How can a small protein grip a surface where oily side chains lie among positively charged arginines, many of them on loops? That is the problem posed by this site on a probable chorismate pyruvate-lyase from Pseudomonadota.

Target sequence: MTDFPSYPRGLWRSALPPAVVYDRHWARWAVGADSLTARLRAASSRFRVQLLGQRRAMPLRDEWRCLGMSGPAETLVREVLLICDEIPVVYAHTIVHPRSVALDWPFLKALGAQPLGHSLFADPRVQRGDFEFALLDARHPLVRRAHDALGDAPVAGTARLPARRSVFRRGASAMLVTEVFLPALAGFHPPR

Starting binder, a helical minibinder of 64 residues: MTEEELKELMEKVDKEYIKRFDKILKKYAGDNPIIEEMLRKAFAEFFARLDDIFEDLFEKLDEQ

All structures here are predicted, and each outcome comes from comparing computed interfaces, with nothing measured. Every candidate is built on the running best, initially the starting binder, and judged against it.

## Candidate 1: A44S

What does A44S, in the binder's second helix, do?

Result: Computed binding goes up, and A44S is kept. Alanine rests against the target's A19. Serine holds that contact and adds a hydrogen bond to the A19 backbone, so the gain probably comes from a hydroxyl that finds a partner while adding little bulk.

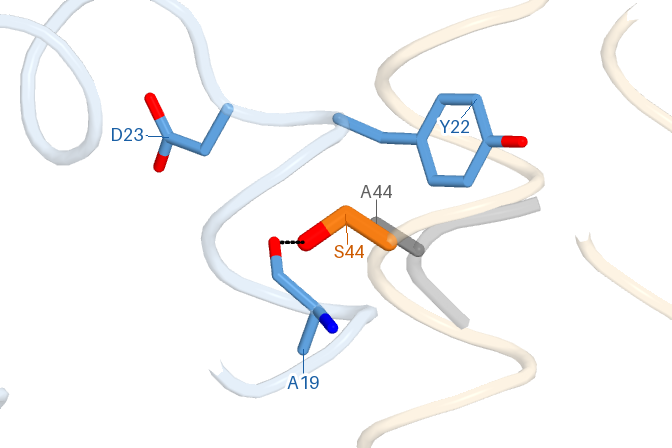
A44S near target A19, Y22 and D23, with the old side chain gray, the new one orange and the target's residues blue. Here and below, any dashes link polar atoms that lie close in one sampled model; the description keeps to bonds found in a majority of the models.

## Candidate 2: E36Q and E55V

What if E36Q and E55V remove two negative charges from helix 2?

Result: Computed binding is about level, and neither mutation is kept. Q36 gives up a salt bridge to target R24. V55 still lies against target P8 and L11, but loses a hydrogen bond to the G10 backbone and a salt bridge to R160. Binder E59 may compensate by reaching the target's R9 backbone and R61.

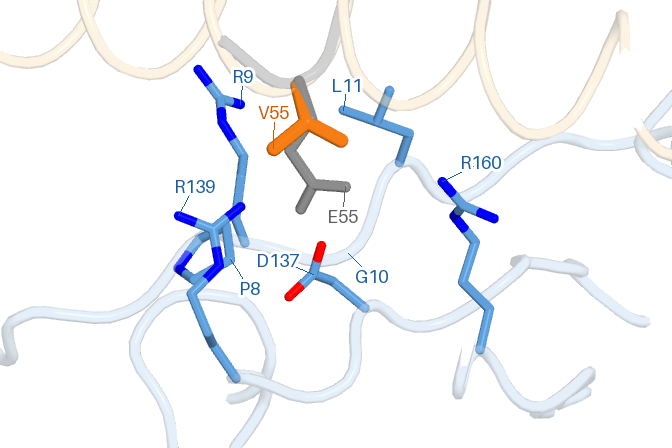
E55V with target P8, G10, L11 and R160.

## Candidate 3: R40W and E59F

How does helix 2 fare with two new aromatic rings, R40W and E59F?

Result: The candidate underperforms in silico by a wide margin and is dropped. Like the arginine before it, W40 leans on target Y22 and R24, while F59 loses a salt bridge to target R139 and only grazes S6. Either bulky ring may fit poorly, but their effects cannot be separated.

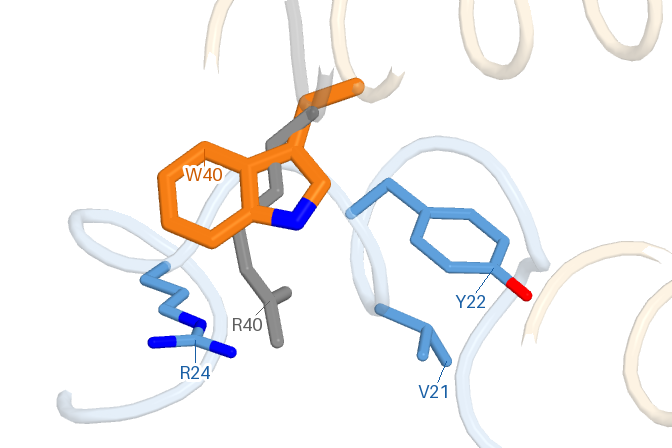
R40W beside target V21, Y22 and R24.

## Candidate 4: F47Q and F58H

What follows when F47Q and F58H make helix 2 more polar?

Result: Computed binding falls steeply, so both phenylalanines stay. F47 spans target P18, A19 and Y22, whereas glutamine reaches only the first two. H58 retains the contact with target L11 and adds a hydrogen bond to R9. Losing the ring that meets the target's Y22 is a plausible cause, though neither mutation is tested alone.

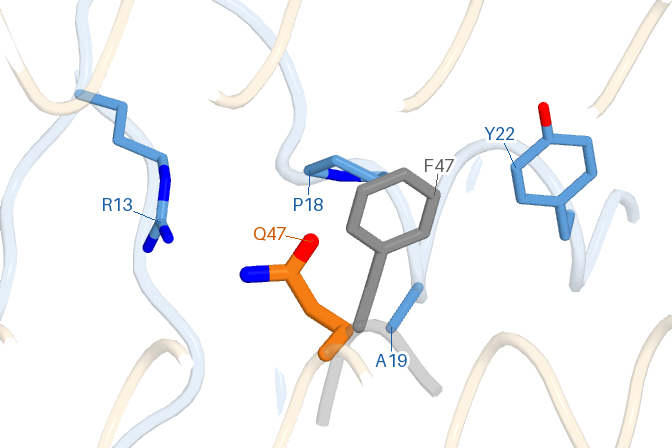
F47Q with target R13, P18, A19 and Y22.

## Candidate 5: E59V

What is the effect of E59V, toward the end of helix 2?

Result: It outperforms the running best in silico and is carried forward. Position 59 trades its salt bridge with target R139 for a nonpolar contact with P8. Meanwhile binder D56 takes over R139, and binder E45 pairs with target R160. The design thus seems to gain packing without leaving the arginine unpartnered.

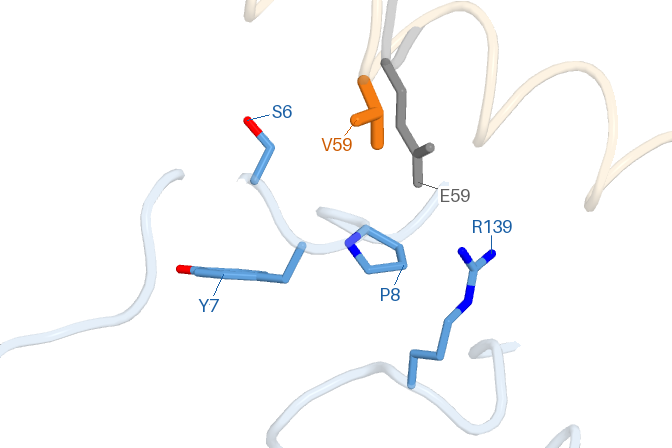
E59V near target S6, Y7, P8 and R139.

## Candidate 6: E3K

What happens when E3K reverses a charge at the start of helix 1?

Result: Computed binding goes down, and E3 stays. The glutamate forms a salt bridge with target R9. Lysine puts a positive charge near that arginine, which probably turns attraction into repulsion. The bridge from binder E45 to target R160 also disappears.

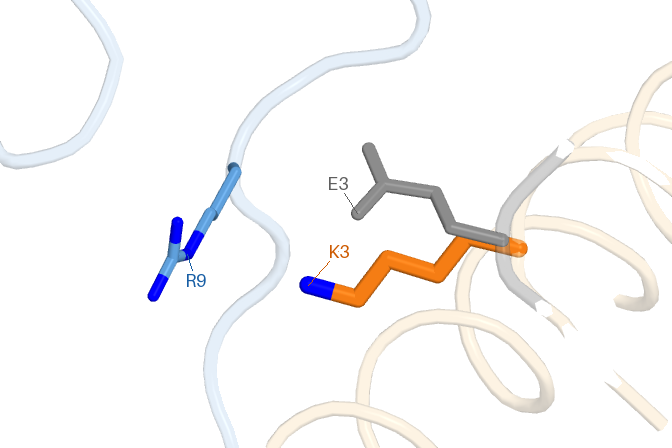
E3K and the target's R9.

## Candidate 7: P33E

How does the binder respond to P33E in helix 2?

Result: There is no clear change in silico, so proline remains. Neither residue makes a lasting contact with the target. Nearby, binder E37 gains a salt bridge to target R24 without evident benefit, perhaps because water competes well for exposed charges.

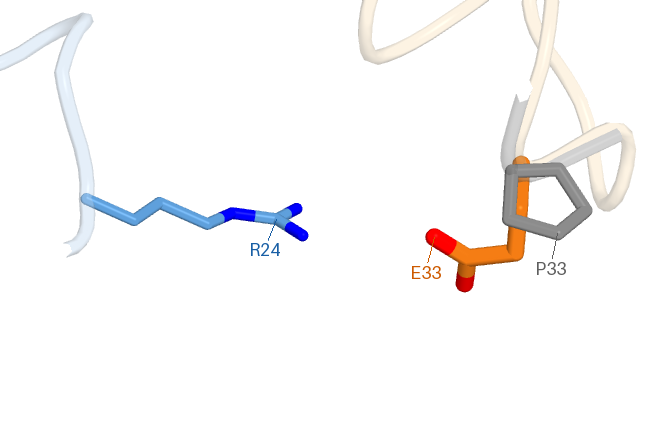
P33E, shown with target R24.

## Candidate 8: A48D

What comes of placing an acid midway along helix 2, with A48D?

Result: This candidate underperforms in silico and is set aside. Alanine sits against target R160, while aspartate only brushes A19, L135 and R160, forming no salt bridge. Binder E45 also loses its bridge to R160, and binder E55 its hydrogen bond to the target's G10 backbone. An unpaired charge beside nonpolar side chains may be costly, and new polar contacts from helix 1 do not make up the loss.

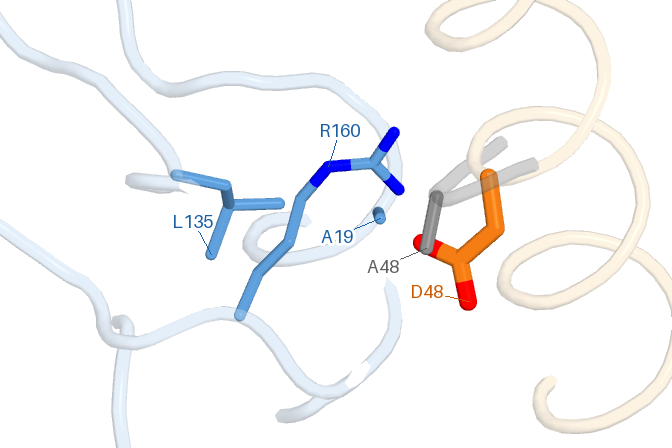
A48D among target A19, L135 and R160.

## Candidate 9: D22F and E55L

What if each helix swaps an acid for a hydrophobic residue, through D22F and E55L?

Result: Computed binding drops sharply, and the pair is discarded. F22 lies against target V21 and Y22, with a backbone hydrogen bond to Y22 in place of the aspartate's, and binder L25 loses touch with that tyrosine. L55 contacts target Y7, L11 and R139, but leaves P8 and no longer bonds to the G10 backbone. Disturbed packing at either site could be responsible.

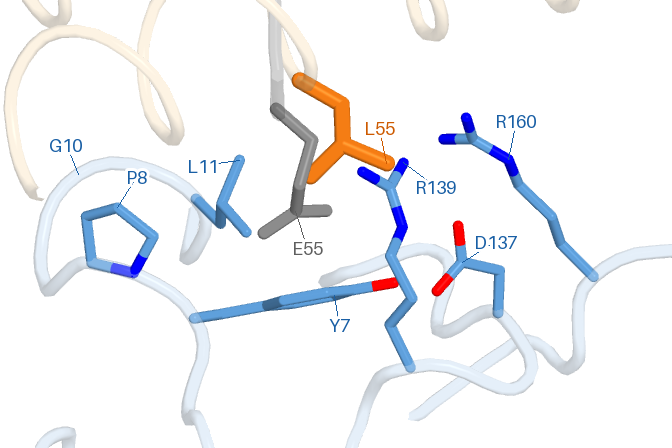
E55L with target Y7, P8, G10, L11 and R139.

## Candidate 10: A48V

How does a branched, uncharged side chain fare in helix 2, with A48V?

Result: It roughly ties with the running best in silico, and alanine stays. Valine makes only glancing contact with target A19, L135 and R160, and binder E45 loses its bridge to R160. A48D shares those changes, which suggests that its penalty has more to do with the added charge than with size or the lost bridge.

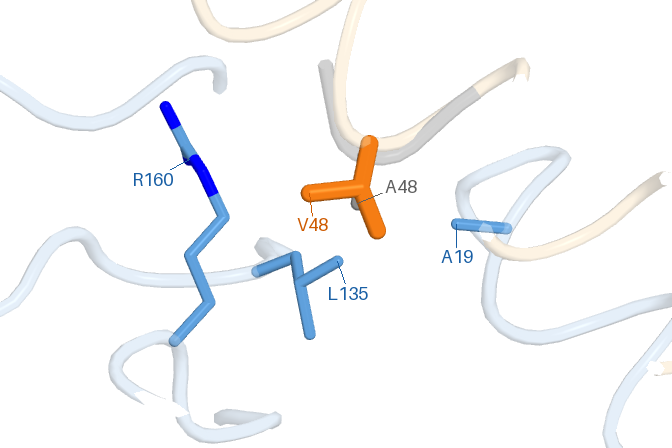
A48V among target A19, L135 and R160.

## Candidate 11: E11F and I18M

What do E11F and I18M do together in helix 1?

Result: Computed binding rises, and both mutations join the running best. Isoleucine rests on target P18 and makes a backbone hydrogen bond to Y22. The longer, more flexible methionine keeps both and also spreads over V21 and Y22. Binder position 11 has no consistent target contact before or after. Wider hydrophobic coverage is a reasonable explanation, but the credit belongs to the pair.

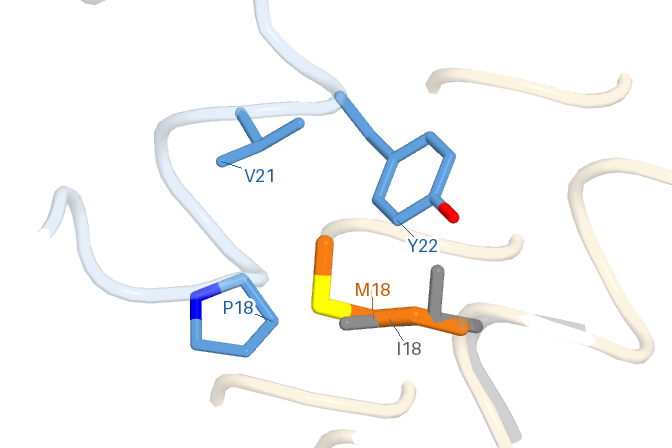
I18M beside target P18, V21 and Y22.

## Candidate 12: E3P

What does E3P do near the binder's N-terminus?

Result: The mutant underperforms in silico and is not kept. Proline makes no stable contact with the target, so the salt bridge to R9 is gone. Taken with E3K, this suggests that the bridge itself is useful, since a neutral replacement also lowers computed binding.

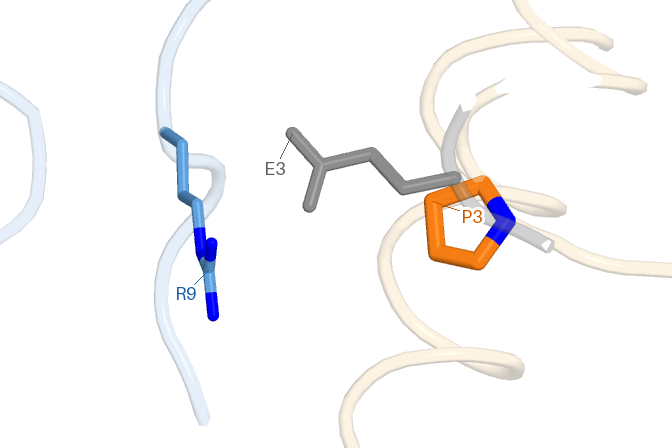
E3P and the target's R9.

## Candidate 13: E55D

What if E55D shortens an acid in helix 2?

Result: Computed binding holds about steady, and E55 remains. Aspartate still touches target P8 and L11 but gives up the hydrogen bonds to the R9 and G10 backbone. It gains a salt bridge to target R160 while approaching the negatively charged D137. These gains and losses may roughly cancel.

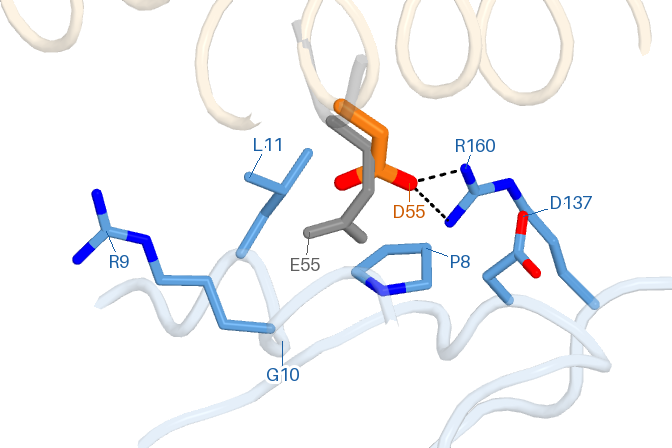
E55D with target P8, R9, G10, L11, D137 and R160.

## Candidate 14: M10Q

How does M10Q, a polar swap of similar length in helix 1, turn out?

Result: Computed binding declines, so methionine stays. M10 nestles against target L11 and R13, which glutamine hardly meets. An amide is probably a poorer match for leucine and for the hydrocarbon stem of arginine. Farther away, binder E55 loses its hold on target G10, and binder D56 its bridge to target R139.

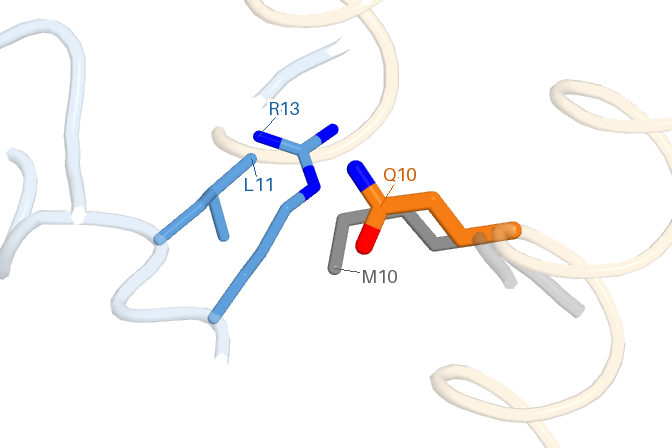
M10Q next to target L11 and R13.

## Candidate 15: D52E

What if D52E lengthens an acid in helix 2?

Result: The two designs perform much alike in silico, and D52 is retained. Either acid forms a salt bridge with target R160 and lies near the like-charged D137, so the extra carbon appears to make little difference.

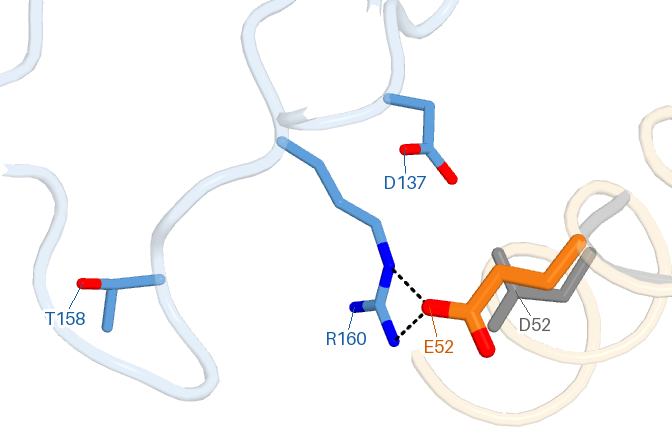
D52E near target D137, T158 and R160.

## Candidate 16: D14V

What is the effect of D14V, in the middle of helix 1?

Result: It underperforms the running best in silico and is dropped. Valine preserves the contact with target P18 but cannot form the aspartate's salt bridge to R13. Binder M10 loses contact with R13 as well, hinting that the acid holds this arginine where methionine can reach it.

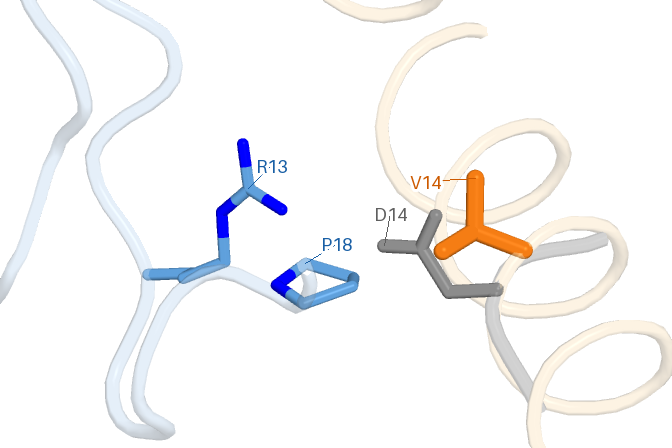
D14V beside target R13 and P18.

## The resulting design

The overall best carries E11F, I18M, A44S and E59V. It far outperforms the starting binder in silico, and its interface is predicted with confidence.

Final sequence: MTEEELKELMFKVDKEYMKRFDKILKKYAGDNPIIEEMLRKAFSEFFARLDDIFEDLFVKLDEQ

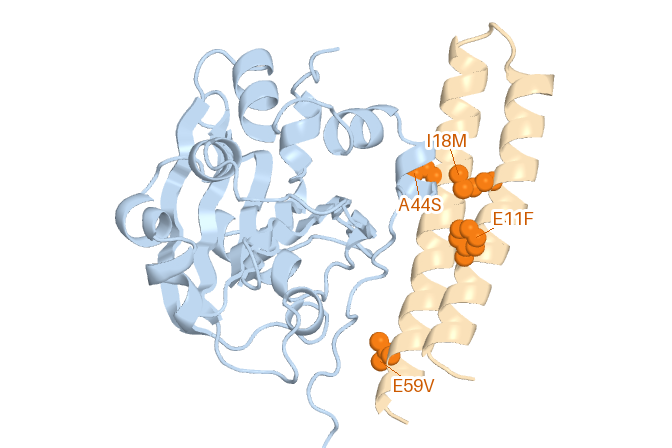
The whole final complex, with the target pale blue, the binder pale orange and the side chains that differ from the start as orange spheres.

## What does this target want from a binder?

The predictions favor hydrophobic cover over two target patches. Around P18, A19, V21 and Y22, the binder supplies M18, L25, F43 and F47, with a small hydroxyl at position 44 bonding to the target backbone. Around target P8 and L11, it supplies M10, F58 and V59. Single mutations support serine at 44, methionine at 10 and valine at 59, whereas the evidence for M18, F47 and F58 comes from pairs.

They also favor acids facing the target's arginines, most clearly binder E3 for R9 and binder D14 for R13. Either acid serves at binder positions 52 and 55. Placement matters, however: position 48 does better small and uncharged, and position 59 does better with valine than with glutamate.

For predicted binding, the changes to avoid are removing the acid at binder position 3 or 14, making position 10 polar, and putting aspartate at 48. The largest computed losses come from R40W with E59F, F47Q with F58H, and D22F with E55L. Each pair alters a residue touching the target's Y22, which suggests, without proving it, that the fit around this tyrosine deserves particular care.